Side-chain choices for a nanobody against an Aspergillus peptidylprolyl isomerase

The surface that the nanobody covers on this Aspergillus peptidylprolyl isomerase is built from strands, neighboring loops and a small piece of helix. It mixes aromatic and aliphatic side chains with polar groups and exposed backbone.

Target sequence: MGLERKVLSSGNGVDFPTSQDKVTVRYTLGLYDSSKADNNFMGDVIMASYGPPQTIPLEPGSNIRGFLEGVPQMSLGEHAILTFTPDMGLGEQGVYRRDGPLVTMNIPAHTNYVLDIELLAINDKKA

Starting binder: QVKLEESGGGLVQAGGSLRLSCAASGRTFSIYAMGWFRQTPGKERELVAAIYWDIDKTHYADSVKGRFTISRDNAKSTVYLQMNSLKPEDTAVYYCAAVGFLSLRLYWGPGTQVTVSS

Structure prediction before any mutation:
């Protein structure tokens, strides 16, 4: 049912981003795999912030719903696992593409997403 | 609302070279990667080359390895495709593409024609 949040490390509990903010995050996004309980159910990786932390806006329409609805629940400094259904990602039918960063992934139909994410800054305010 | 604008296409003789450029503007997302696809009439678009925006990593289609080089200028939000040793089969419309972090959808330019004559 939509979006679940598992807190791995608490943030400050007082500063929460809004849809008017941009956030600086470190993240890994993968496919849900029920066999990977020892890795927060993170299966195959789709995308990650491999280099420096990334600043991403939260305005409606700027990104997938799992990110836009989940990150405002996190406080500054929090590290969490967001697990969400395909309708909050790229849709129920999946996506088939390969090769390089622009042929982004092979996402099977009806597969949940797992987003491992650290909230490092809200606008200019750093954790 | 990312806008991608390609330039540098045109007519060239086999064995020659062209350099394509693509500038990204009017955007609100951090670029994850940029690259080039090409399409001939009656066929699907195919990936030609891609480059990660924040790490030194590239990818090439087998048909262009050793002949094409992708590069970037992050300060200008621009990606380049140097095409050497061009062949008639490289004739196509070349499309710039970009993807942002977590967006997972590709943004496309309008395309530029490359024609290689024998």

Numbering runs sequentially along each chain, with no antibody scheme. At the start, the binder's CDR3 lies against target Y27, L29, I56 and F67, while CDR1 and CDR2 cover target Y50, P101 and L102. None of these binders has been made or assayed, and all structures and outcomes are computed. Each candidate is built from the running best and compared with it.

1. A33→S/Y52→N/F101→H against the target: predicted to be strongly favorable. In CDR3, H101 keeps the old ring's packing and adds hydrogen bonds to target Y27 and Q54, suggesting that a polar ring suits this spot. The smaller binder residues S33 and N52 give up packing around target P101, while CDR3 gains bonds to target S62 and I64. The credit cannot be divided, and all three mutations enter the running best.

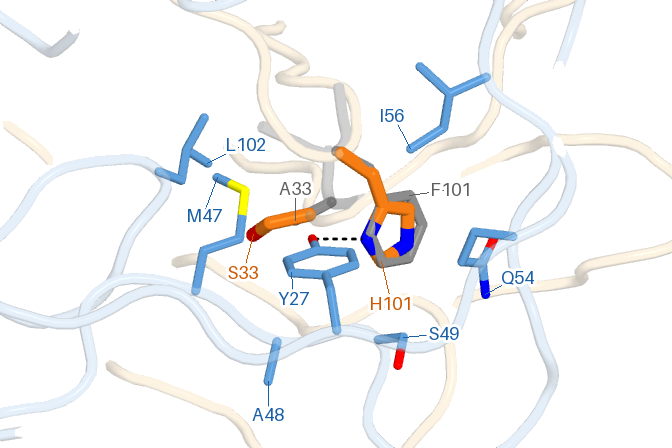
F101→H and A33→S near target Y27, Q54 and L102, with old side chains gray, new ones orange and target residues blue. Each close-up shows one of several predicted models, with close polar atoms joined by dashes; the text goes by what most predictions agree on, which may be fewer bonds.

2. Predicted engagement of the target by the S33→A/D54→R/R105→G variant wanes. Binder A33 recovers contact with target P101 and L102, but R54 in CDR2 lacks the aspartate's hydrogen bond to target Q54. Binder positions 105 and 107 both let go of target S62, and these losses may outweigh the recovered packing. The candidate is dropped.

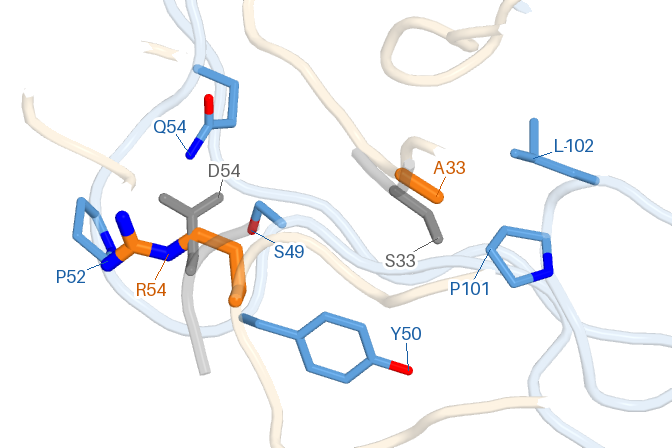
D54→R and S33→A beside target P52, Q54, P101 and L102.

3. A quick pass on S30→L/D54→R/L102→M: it seems to help modelled binding. This time binder R54 hydrogen-bonds to target Q54 and the backbone of target S49 and P52, so its contribution appears to depend on context. The binder's flexible M102 loses target L29 but extends its packing to N63, I64 and L115. In CDR1, L30 trades a hydrogen bond for contact with target P57, and R27 gains a salt bridge to target E59. This becomes the running best.

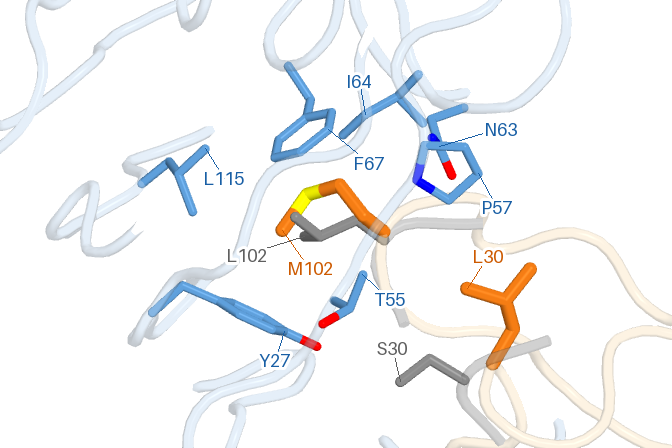
L102→M and S30→L among target Y27, P57, F67 and L115.

4. R54→I/M102→V against the target: computed to be strongly unfavorable. Binder I54 has no side-chain hydrogen-bond donor and settles against target V45, I46, M47 and Y50. Binder V102 retains only target N63, probably being too short to reach target Y27, F67 and L115. Neither mutation is kept.

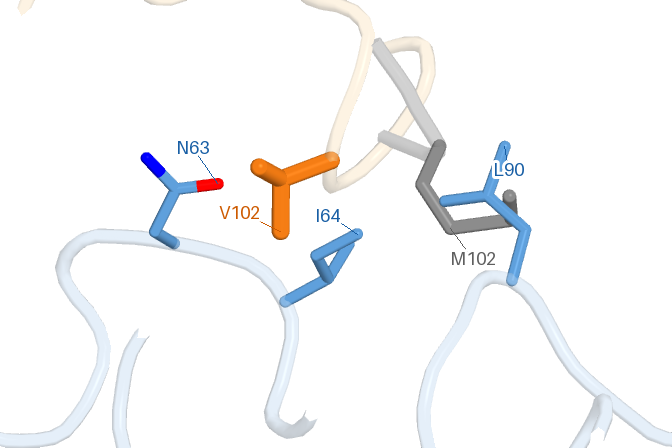
M102→V near target N63, I64 and L90, with the old binder laid onto the new pose.

5. Engagement by the T58→I/S103→H variant is predicted to fall sharply. In the running best, binder T58 only grazes target L102, and binder S103 bonds through its backbone to target N63. The variant cannot be placed reliably, so contacts do not explain the loss, and it is set aside.

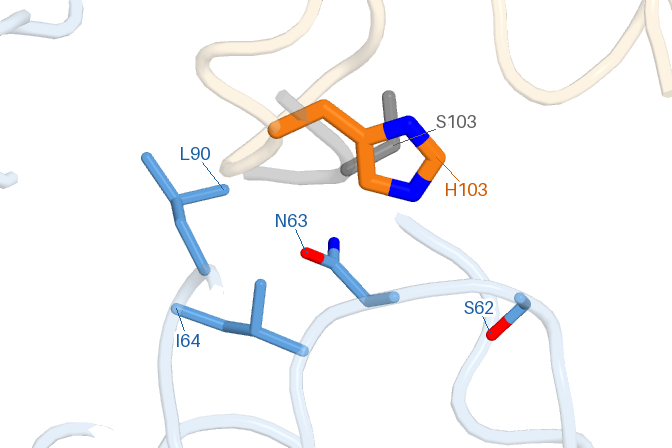
S103→H beside target S62, N63, I64 and L90.

6. A quick pass on Y32→N/K57→S: it seems to hurt predicted binding badly. In CDR1, N32 keeps target M47 and bonds to the backbone of target A48, but abandons target Y50. Binder S57 loses a faint contact with target P101. Binder R54 also loses its bonds to the target backbone, so the tyrosine may help seat CDR2. The running best stands.

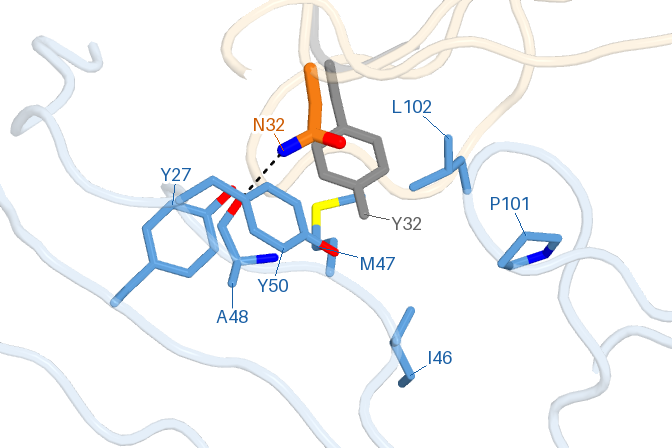
Y32→N with target M47, A48 and Y50.

7. N52→I/R54→V against the target: predicted to be unfavorable. Binder position 52 merely brushes target Y50 with either side chain. Binder V54 rests on target P52 but cannot supply the arginine's hydrogen bonds, which is the likelier cost. The pair is discarded.

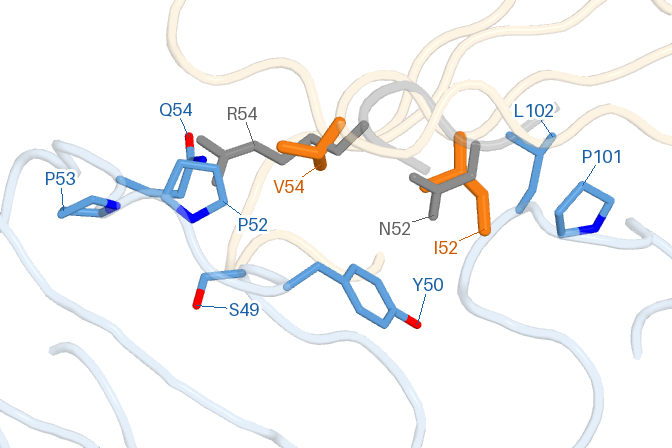
R54→V and N52→I near target S49, Y50, P52 and Q54.

8. Modelled engagement by the Y32→W/R54→L/V99→F variant drops steeply. No dependable pose emerges, and the candidate is dropped. Leucine removes the donors at binder position 54, while the larger rings may crowd target M47 and Y50, where binder Y32 sits, or target V103 and M105, where binder V99 sits.

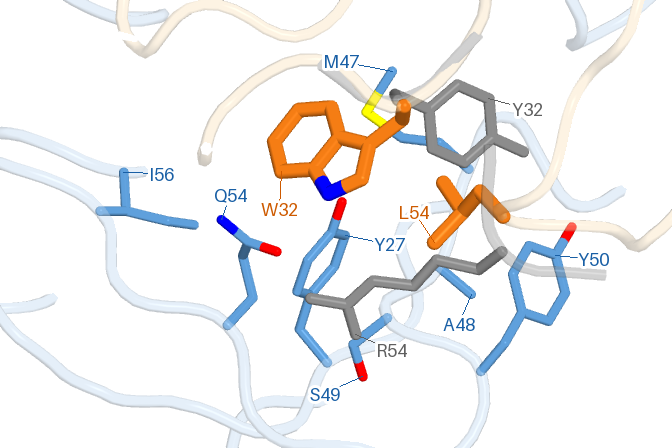
Y32→W and R54→L laid onto the earlier pose, near target M47, Y50 and Q54.

9. A first look at R54→S/A97→I/L104→N: it is expected to hurt binding greatly. The variant's placement is uncertain. Serine probably lacks the reach of binder R54, and asparagine puts a polar amide where binder L104 meets the hydrophobic target residues L29, M47, I64 and L90. Nothing carries forward.

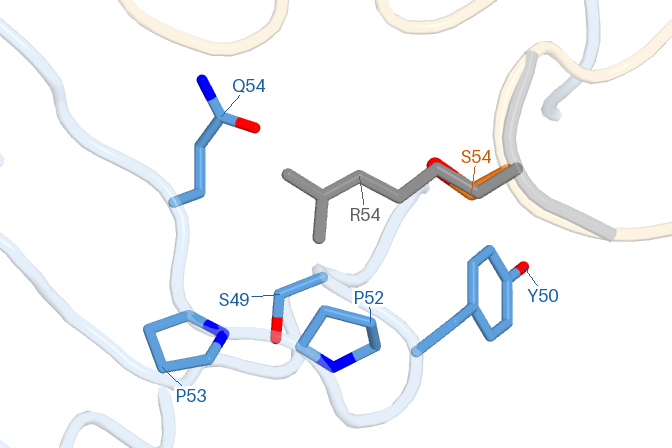
R54→S laid onto the earlier pose, beside target S49, P52 and Q54.

10. R27→F/G35→W/N52→G against the target: strongly unfavorable in prediction. Phenylalanine cannot form the salt bridge from binder R27 to target E59, and tryptophan may not fit where binder G35 skims target V103. Without a trustworthy pose these remain inferences. The running best is unchanged.

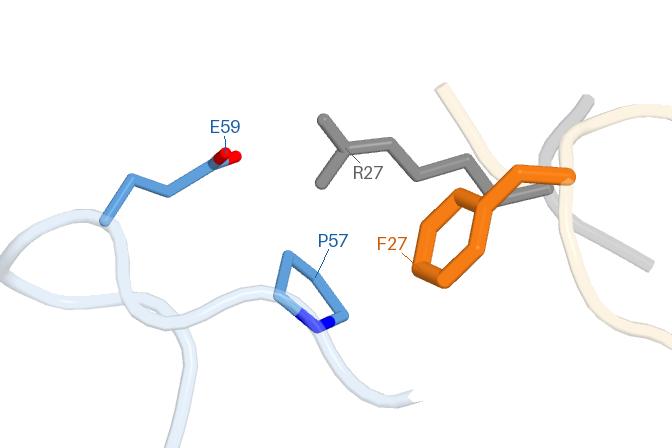
R27→F laid onto the earlier pose, next to target P57 and E59.

11. Predicted engagement by the I55→L/T58→I/L104→S variant wanes greatly. Beforehand, binder I55 leans on target Y50 and binder L104 covers the patch around target L29 and L90. A small, polar serine would plausibly leave that patch unfilled, though no reliable pose confirms it. The mutations are dropped.

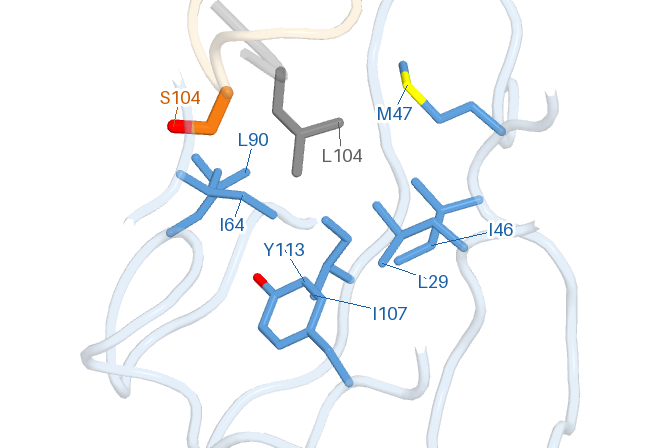
L104→S laid onto the earlier pose, among target L29, M47, I64 and L90.

12. A quick pass on L30→E/N52→Y/R54→N: it seems to hurt computed binding severely. Binder E30 still meets target P57, and Y52 regains its original packing with target Y50 and P101. However, binder N54 hardly reaches target Q54, and binder F29 and Y32 lose hydrogen bonds. Polarity without length is apparently insufficient at position 54, and the running best stays.

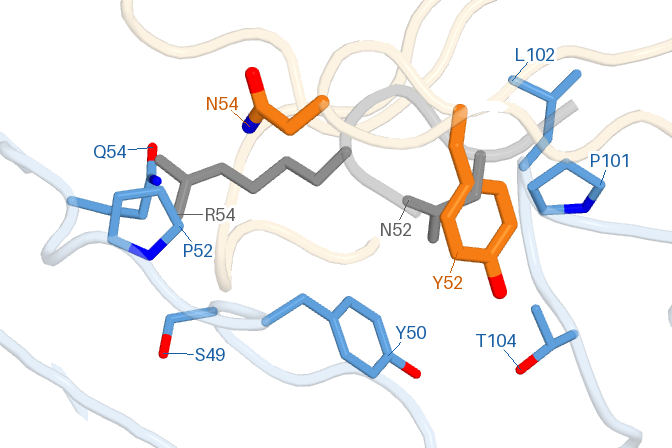
R54→N and N52→Y near target Y50, Q54 and P101.

13. Y32→L/M102→T against the target: modelled as strongly unfavorable. Leucine lacks the ring and hydroxyl that binder Y32 presents to target Y50. Threonine is short and polar, probably a poor substitute for binder M102 among target Y27, I56 and F67. The new contacts cannot be assigned with confidence, and neither mutation is kept.

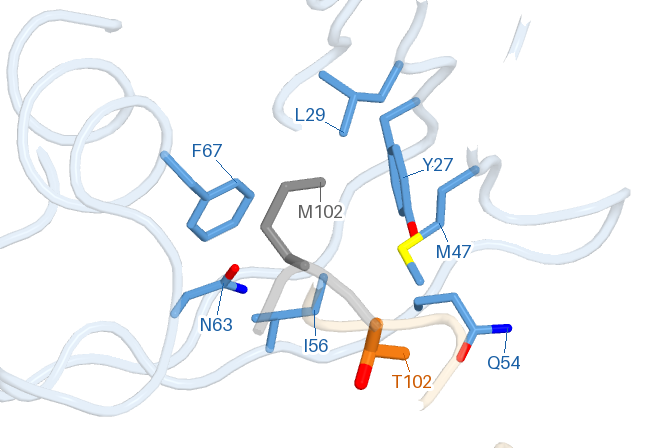
M102→T among target Y27, I56, N63 and F67.

14. Engagement by the Y32→F/A97→L variant is expected to weaken greatly. Binder F32 preserves the packing on target M47 and Y50 but loses the hydrogen bond, while binder L97 now presses on target V103. Binder R54 loses its bonds to the target backbone, and H101 its packing with target Y27. Either mutation could have shifted the fit, and both are dropped.

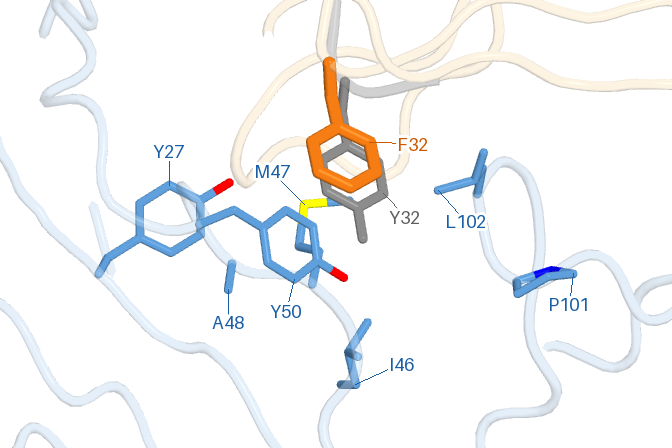
Y32→F beside target M47, Y50 and L102.

15. A first look at G100→L/S103→D: it seems to help predicted binding. Local contacts explain little: in CDR3, L100 only brushes target M47, and D103 gives up a backbone bond to target N63. Elsewhere, binder Q1 gains target S62 and binder F29 gains target P57, suggesting a small resettling, although binder Y32 loses its hydrogen bond. Both mutations join the running best.

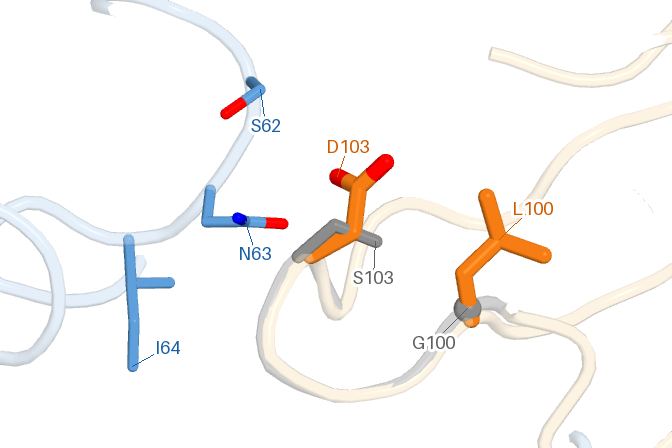
S103→D and G100→L with target S62, N63 and I64.

16. G35→S/R105→D against the target: predicted to be unfavorable. Binder R105 hydrogen-bonds to the backbone of target S62, whereas D105 only skims target L90 and R97. Binder S35 makes no lasting contact, and packing on target L102 and V103 thins. Either loss may contribute, and the candidate is set aside.

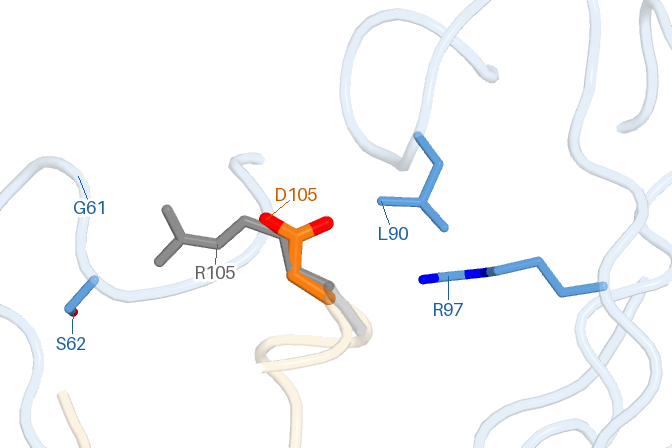
R105→D near target S62, L90 and R97.

17. Computed engagement by the H59→L/H101→V/L104→Y variant falls sharply. Valine cannot reproduce the bonds from binder H101 to target Y27 and Q54. Tyrosine may overfill the site of binder L104, and leucine may disturb binder position 59's contact with target P101. No pose is firm enough to separate these ideas, and the running best stands.

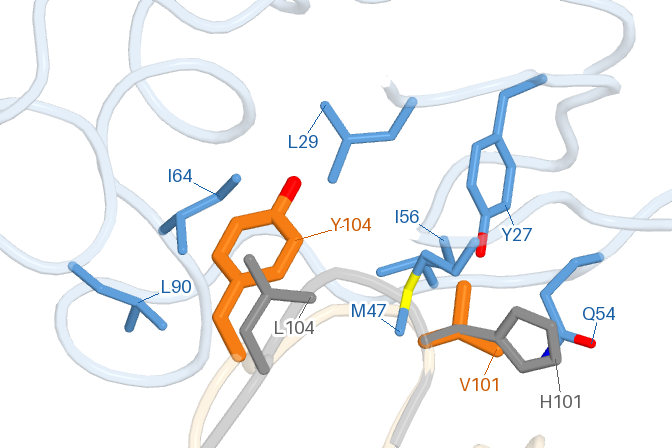
H101→V and L104→Y laid onto the earlier pose, among target Y27, L29, Q54 and L90.

18. A quick pass on R27→N/M34→W/D103→K: it seems to hurt modelled binding badly. Binder K103 gains hydrogen bonds to target G61, S62 and N63, while W34 scarcely touches the target. However, binder N27 loses target P57 and the salt bridge to E59, and binder Q1 and F29 lose contacts too. The new bonds apparently cannot compensate, and the mutations are dropped.

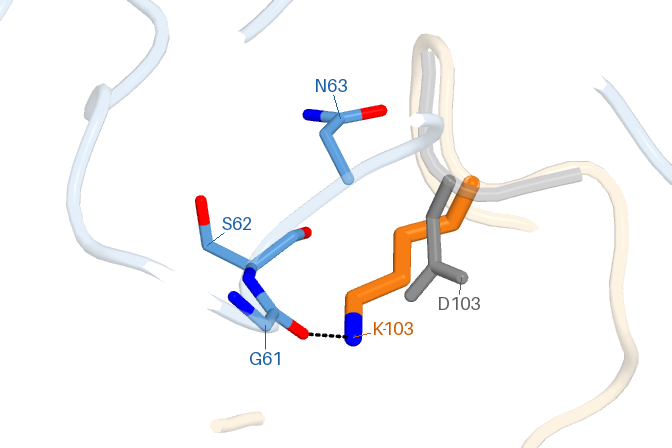
D103→K beside target G61, S62 and N63.

The overall best is candidate 15, which carries S30→L/A33→S/Y52→N/D54→R/G100→L/F101→H/L102→M/S103→D. It has a confidently modelled interface and is predicted to bind far better than the start.

Final binder: QVKLEESGGGLVQAGGSLRLSCAASGRTFLIYSMGWFRQTPGKERELVAAINWRIDKTHYADSVKGRFTISRDNAKSTVYLQMNSLKPEDTAVYYCAAVLHMDLRLYWGPGTQVTVSS

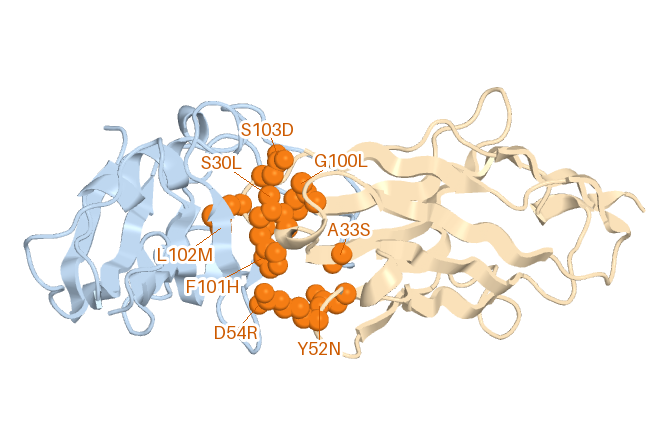
The whole final complex, with the target pale blue, the binder pale orange and side chains that differ from the start as orange spheres.

The predictions favor a CDR3 that combines hydrophobic packing with well-placed polar groups. Histidine at binder position 101 bonds to target Y27 and Q54, a long, flexible methionine at 102 reaches target F67 and L115, and leucine at 104 covers target L29, M47 and L90. Around this core, they favor tyrosine at binder position 32 against target M47 and Y50, and arginines at 54 for the target's S49 to Q54 stretch, at 27 for target E59 and at 105 for the backbone of target S62.

They disfavor shorter or nonpolar replacements for binder R54, small branched residues at 102, polar or bulky ones at 104, replacement of Y32 and loss of the charge at 27. Added bulk at binder positions 34, 35, 97 and 99 also accompanies large predicted losses. Because every candidate combines mutations, each of these preferences is an inference from the pattern of results.